# Editing a minibinder against a HicB family protein

The binder covered a mixed surface of helices, strands and an acidic loop on its target, a protein from a HicB family toxin-antitoxin system of Bacillota.

Target sequence: MLHIYPAIFYHQNDDSYTVIFPDLNHLATEGENLEDAMAMATDCLAGYIHTMKAEHTKLPAPTPLEQVDLSAEDEEGEDYSDERGRFVSLVSVDVESYARTHFNKSVKKTLSIPRWMNDLAVARSINFSKTLQNALRRELGIEA

Starting minibinder, 92 residues: LFKYFPLDGPDNELVFQLKLVRDRPLEMSPLPPDEREAFIALVREVVRMVKEGASLEEVERVIEDFASGDYSSKFLRFAKVIMRLVRRYYRQ

Structure prediction before any mutation:
């Protein structure tokens, strides 16, 4: 399921971007260029939503793109003269899919198996880690 | 794996977002090896100060002290993100 929120992108003179989500309690990140900024925004949106779901916290409703105030995240007394410009864009992510591939670090497990089983598996160039993961997905009732 | 505390107020929200800013840049686009420990130390100190009720000026000074170091552009840009988050929360 896609989650979609508007974000304000602030293009800086050094070609970097600051990205701020007005609906997500001023959630902020940065990127060194537009591509990096979108990747960082996508990741931080996914991390925020993933955590909110895990804690069973209700998500704020996204503001419609056309209703976002470009000055909503301005700070009083700040100098914006070095800014190249700003715009609103949608950031979208399938949080469940993204979390499976980006928020699951591998852990090491030390296991013992019979010598004959090891020797046959090695001779056949079996990937132990992949084989174990496939077996665990089956036992857990989880589909790829 | 992402593990965060439940949100139960503005102080918890700022701490949650500071931890997100700490963890995601280190995973997405690693800082130089010698800067990784400094970045973790910066965020840890800011979180500690926020939880202990430090003033905005005190927190700003710490962030500025770290940002005065000879760090990469990436480190400095994330220090600015941290400063912005802190200021936003304290000035509410």
């Amino acid at each position: 399921m896609l989650h979609i929120y508007p974000a304000i992108f602030y293009h800086q003179n050094d070609d970097s971007y600051t990205v701020i989500f007005p609906d997500l309690n001023h959630l902020a990140t940065e990127g060194e260029n537009l591509e990096d900024a979108m990747a960082m925004a996508t990741d931080c949106l996914a991390g925020y939503i993933h955590t909110m779901k895990a804690e069973h916290t209700k998500l704020p409703a996204p503001t419609p793109l056309e209703q976002v105030d470009l000055s909503a995240e301005d700070e009083e007394g700040e100098d914006y003269s070095d800014e190249r410009g700003r715009f609103v864009s949608l950031v979208s992510v399938d949080v469940e899919s993204y979390a499976r591939t980006h928020f699951n670090k591998s852990v090491k497990k030390t296991l013992s198996i019979p010598r004959w089983m090891n020797d046959l598996a090695v001779a056949r160039s079996i990937n132990f880690s992949k084989t174990l993961q496939n077996a665990l997905r089956r036992e857990l009732g989880i589909e790829a | 794996l992402f593990k965060y505390f439940p949100l139960d107020g503005p102080d918890n929200e700022l701490v949650f977002q500071l931890k997100l800013v700490r963890d995601r840049p280190l995973e997405m686009s690693p800082l130089p090896p010698d800067e990784r420990e400094a970045f973790i130390a910066l965020v840890r100190e800011v979180v500690r100060m926020v939880k202990e009720g430090a003033s905005l000026e005190e927190v700003e000074r710490v962030i500025e002290d770290f940002a005065s170091g000879d760090y990469s552009s990436k480190f400095l840009r994330f220090a600015k993100v941290i400063m912005r988050l802190v200021r936003r929360y304290y000035r509410q």

Binder helix 1 lay against the target's helical stretch from A39 to T51 and reached the backbone around target N25. Binder helix 4 crossed the target strand carrying A28 and E30 and met the acidic loop around target E73. Below, residues belong to the binder unless marked as the target's, and the reference means the best design so far.

Nothing was measured in a laboratory: structures and outcomes alike were computational predictions.

## 1. L7F, E27I and M28R

Loop residue L7 touched target M52. In helix 1, E27 had no steady partner, while M28 rested against target A39, M40 and D43. With these edits, predicted affinity decreased relative to the reference.

F7 met target E55 instead, and R28 kept only target M40. Arginine may have fitted methionine's partly nonpolar site poorly, although any of the edits could have contributed.

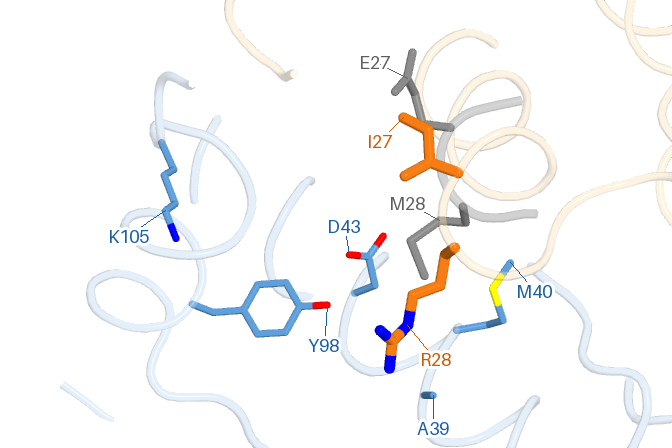
M28R and E27I are shown with target A39, M40 and D43, with old side chains gray, new ones orange and target residues blue. Dashes in these pictures mark polar contacts in a single prediction; a bond that most other predictions lack is treated as absent in the text.

## 2. M28E

This mutant changed only M28, the methionine against target A39, M40 and D43. Carrying M28E, the modelled complex appeared less stable than the reference.

E28 touched target H102, the binder shifted, and E13 and Q17 lost some of their original hydrogen bonds. Losing methionine's fit was the likely cost, perhaps compounded by repulsion from target D43.

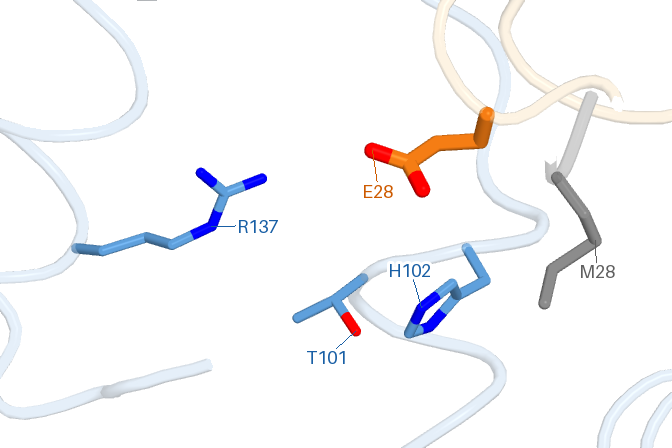
M28E is shown with target T101, H102 and R137, with the old binder laid onto the new pose.

## 3. P6N and Q17I

Loop residue P6 grazed target E55. Q17, in helix 1, hydrogen-bonded to the backbone of target L24, N25 and L27 and leaned on target L27 and Y48. This mutant was predicted to bind far worse.

No reliable pose emerged, so its contacts could not be read. Isoleucine's side chain cannot make hydrogen bonds and branches close to the backbone, which may have spoiled the fit, but P6N could also have mattered.

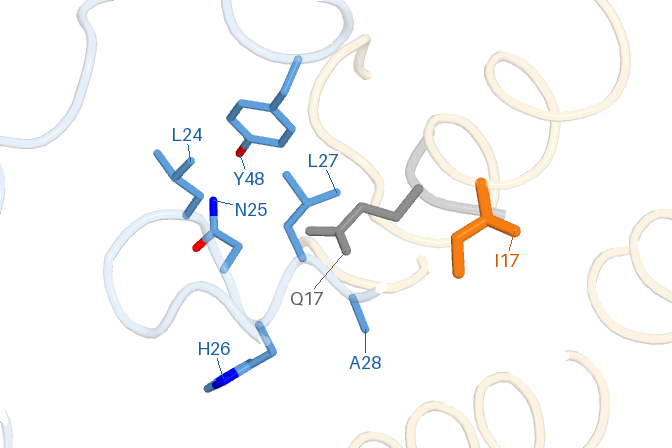
Q17I is shown with target L24, N25, L27 and Y48, with the mutant laid onto the earlier pose.

## 4. F5L and F16G

F5, in a loop, brushed target E55, and F16, in helix 1, lay against target Y48 and T51. The predicted outcome of changing both was a decline in binding.

Neither new residue held a steady contact, and Q17 lost touch with target Y48. Glycine removes the aromatic ring and tends to weaken helices, making F16G a plausible but unproven cause.

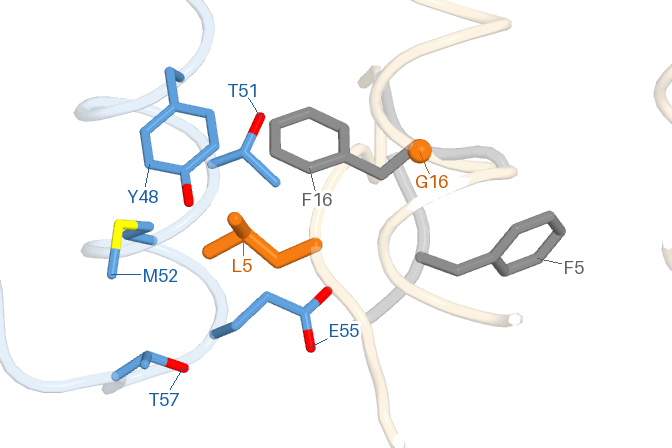
F5L and F16G are shown with target Y48, T51 and E55, with the old binder laid onto the new pose.

## 5. M28W and L85I

M28 covered target A39, M40 and D43, while L85, in helix 4, touched target A28. By the prediction, this mutant might well bind less tightly than the reference.

W28 lay against target H102 and F103, I85 had no steady contact, and Q17 lost some backbone hydrogen bonds. Both replacements were hydrophobic, suggesting that shape mattered at one or both sites.

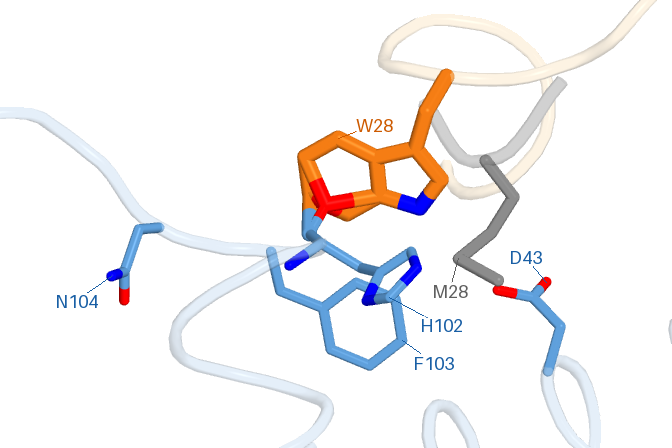
M28W is shown with target D43, H102 and F103, with the old binder laid onto the new pose.

## 6. P10D and D11E

P10 and D11 sat early in helix 1, neither in steady contact with the target. With these edits, predicted affinity increased, and the mutant became the reference.

The new residues also lacked steady contacts, although distant Q92 gained a hydrogen bond to target H26. Acidic residues often suit the start of a helix, but the contacts did not clearly explain the gain.

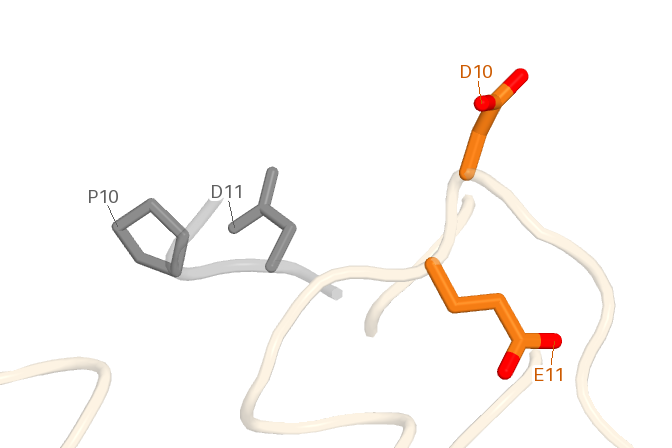
P10D and D11E are shown with the old binder laid onto the new pose and no target residue close enough to draw.

## 7. E13D, F16W and L20F

Along helix 1, E13 hydrogen-bonded to target N25 and Y48, F16 touched target Y48 and T51, and L20 touched target G47 and Y48. Carrying these edits, the modelled complex appeared far less stable than the reference.

D13 kept only the bond to target N25. W16 added target G47, and F20 lay on target C44 and G47. The binder shifted and Q17 lost much of its hold, possibly because the larger rings displaced the helix.

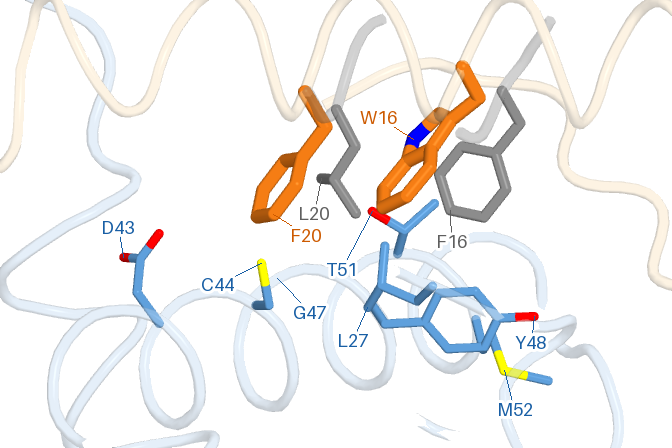
F16W and L20F are shown with target C44, G47, Y48 and T51.

## 8. Q17L and F78K

Q17 bonded to the target backbone around N25, while F78, in helix 4, rested on target E30 and M40. This mutant was predicted to bind about as well as the reference and was not kept.

L17 nestled against target N25, L27 and Y48 without hydrogen bonds, and K78 formed a salt bridge with target E30. Either leucine was an adequate substitute, or a gain at one site masked a loss at the other.

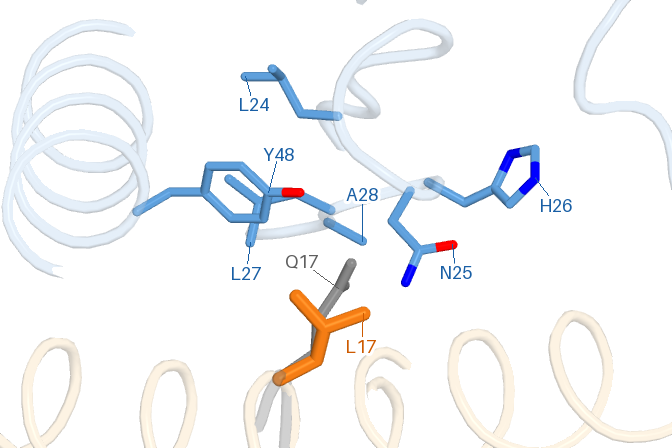
Q17L is shown with target N25, L27 and Y48.

## 9. F78N

Here only F78, the ring against target E30 and M40, was replaced. The predicted outcome was essentially no change in binding, so the reference stood.

N78 touched and hydrogen-bonded to target E30, and K74 gained a salt bridge to the same glutamate. These polar contacts may have roughly repaid the lost packing on target M40.

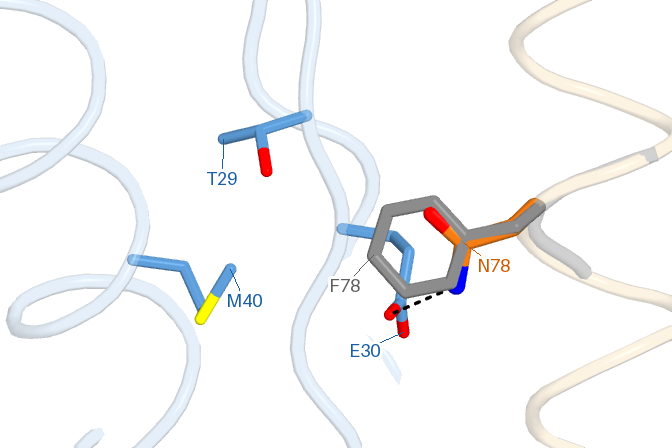
F78N is shown with target T29, E30 and M40.

## 10. F78R

The same phenylalanine, against target E30 and M40, now became arginine. Taken alone, F78R was predicted to make binding far tighter, and it was carried forward.

R78 both lay along target E30 and formed a salt bridge with it, although Q17 lost its bond to target L27. Arginine probably suited this acidic spot by combining reach, packing and charge. Lysine had also made the bridge, but without that packing and alongside another edit.

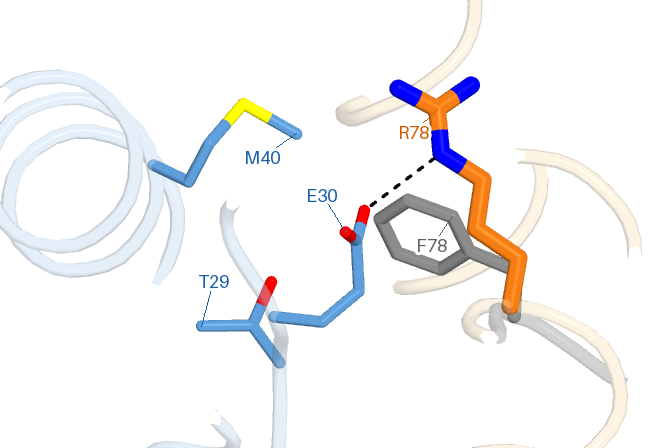
F78R is shown with target T29, E30 and M40.

## 11. R78F and R84H

In helix 4, R78 paired with target E30, while R84 touched target I20 and bonded to the backbone of target E73. With these edits, predicted affinity fell far below that of the reference.

F78 returned to target E30 and M40. H84 touched target I20 and Y80 and hydrogen-bonded to target E73 and E75. Undoing F78R probably explained much of the drop, leaving the effect of R84H uncertain.

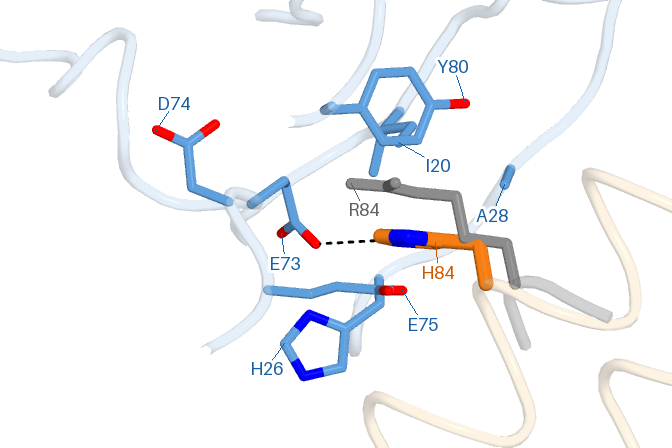
R84H is shown with target I20, E73, E75 and Y80.

## 12. L7F

In the current reference, loop residue L7 had no steady target contact. Carrying L7F, the modelled complex appeared about as stable as the reference, and the edit was dropped.

F7 reached target T57, while R91 lost its salt bridge to target E75. This suggested that L7F had not driven the first mutant's decline, though the background differed.

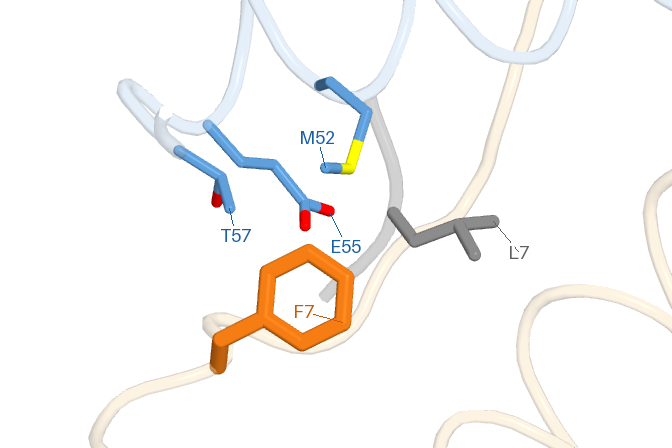
L7F is shown with target M52, E55 and T57, with the old binder laid onto the new pose.

## 13. P25L, S55P and R78H

P25, in helix 1, touched target M40, loop residue S55 had no steady partner, and R78 paired with target E30. The predicted outcome was improved binding, and all three edits entered the reference.

L25 only grazed target T29, E30 and M40, P55 made no steady contact, and H78 hydrogen-bonded to target E30. S29 now met target M40, and L85 met target L27 and A28. Closer packing may have outweighed the lost salt bridge at position 78, but no single edit could be credited.

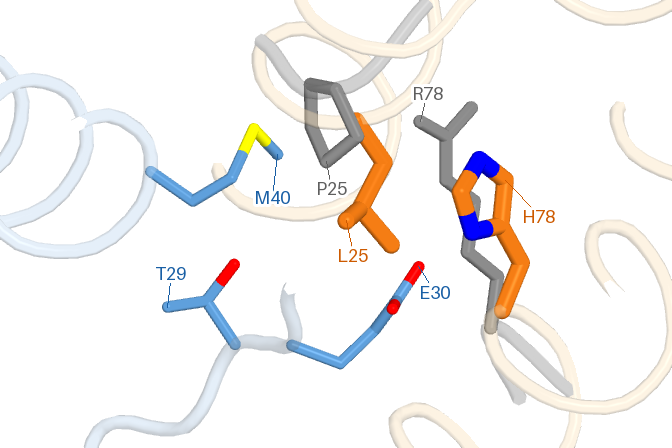
R78H and P25L are shown with target T29, E30 and M40.

## 14. M28R and F75L

M28 lay on target M40 and D43, whereas F75, in helix 4, had no steady target contact. This mutant was predicted to bind far worse than the reference.

R28 kept both neighbours and L75 gained none, but E13 and Q17 lost their contacts with target Y48. Arginine may have unsettled helix 1, or F75L may have altered the binder's own packing.

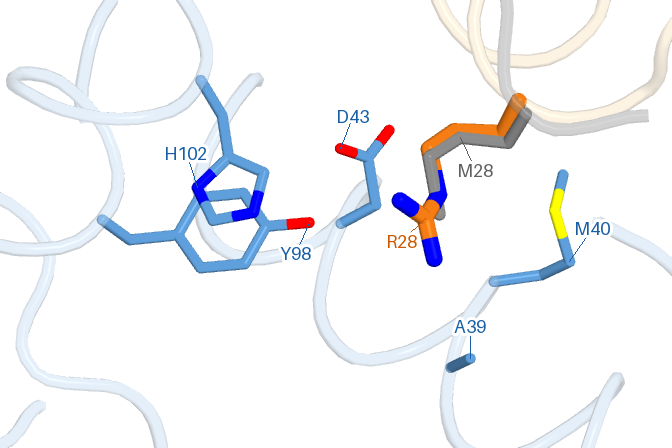
M28R is shown with target A39, M40 and D43.

## 15. L25P, M28R and R77M

L25 grazed target T29, E30 and M40, and M28 touched target M40 and D43. R77, in helix 4, formed salt bridges with target E30 and E32. Taken together, the edits were predicted to leave binding far weaker than in the reference.

P25 brushed target M40, and R28 kept only target D43. M77 lay along target E30, G31 and E32 without salt bridges. Losing both charge pairing and M28's fit was a plausible explanation.

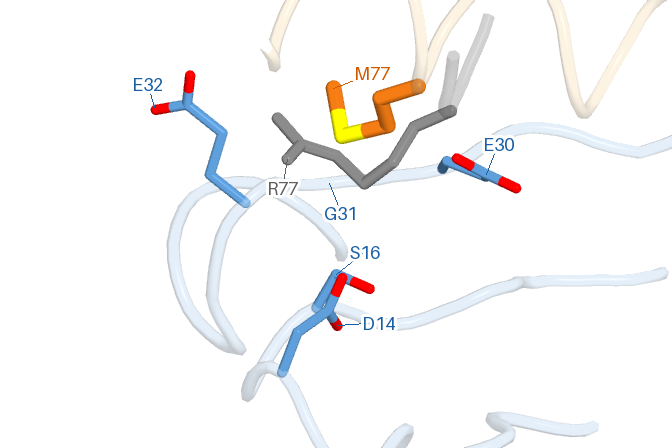
R77M is shown with target E30, G31 and E32.

## 16. F2I, R87P and R88Q

Loop residue F2 had no steady partner. In helix 4, R87 formed salt bridges with target E75 and E78, while R88 paired with target E73 and hydrogen-bonded to target H26 and the backbone of target A72. With these edits, predicted affinity decreased sharply relative to the reference.

The binder could not be placed with confidence. Removing positive charges beside the acidic loop probably hurt, and proline may also have disrupted the helix.

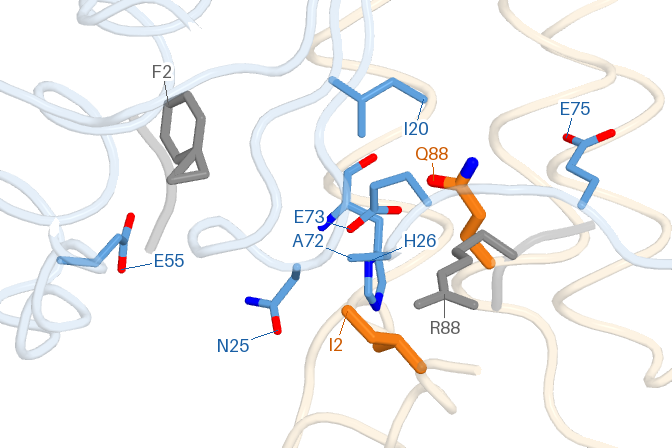
R88Q and F2I are shown with target H26, E55, A72 and E73, with the mutant laid onto the earlier pose.

## The final design and what the target favored

The best design was mutant 13, predicted to bind far better than the start, with a confidently modelled interface. It carried P10D, D11E, P25L, S55P and F78H, the last reached by way of arginine.

Final sequence: LFKYFPLDGDENELVFQLKLVRDRLLEMSPLPPDEREAFIALVREVVRMVKEGAPLEEVERVIEDFASGDYSSKFLRHAKVIMRLVRRYYRQ

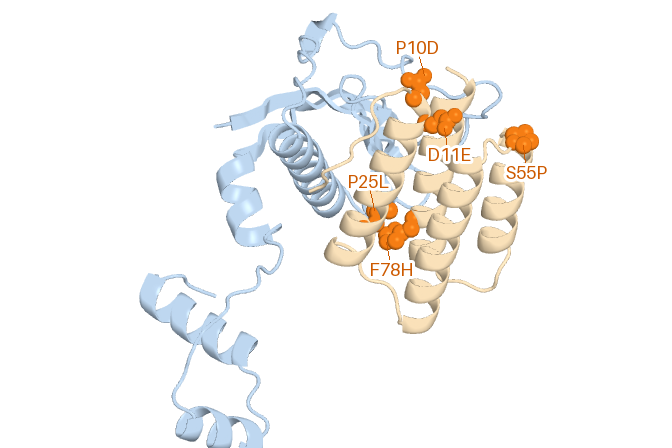
The whole final complex is shown with the target pale blue, the binder pale orange and side chains that differ from the start as orange spheres.

On helix 1, the predictions favored keeping polar E13 and Q17 near target N25, hydrophobic F16 and L20 against target Y48, and flexible M28 on target M40. R24 paired with target D43 but was never edited.

On helix 4, they favored a side chain at position 78 able to bond with target E30. Arginine gave the clearest isolated gain, histidine served in the best design, and asparagine only matched phenylalanine. The preferred design also kept nonpolar V81 and L85 over target A28, with arginines at 77, 84, 87 and 88 facing the target's glutamates.

The predictions argued against charged or bulky replacements for M28, glycine at 16, isoleucine at 17, larger rings at 16 and 20 together, and stripping charge from the end of helix 4 or placing proline there. Apart from M28E, these warnings came from combined edits, so each remained tentative for its individual position.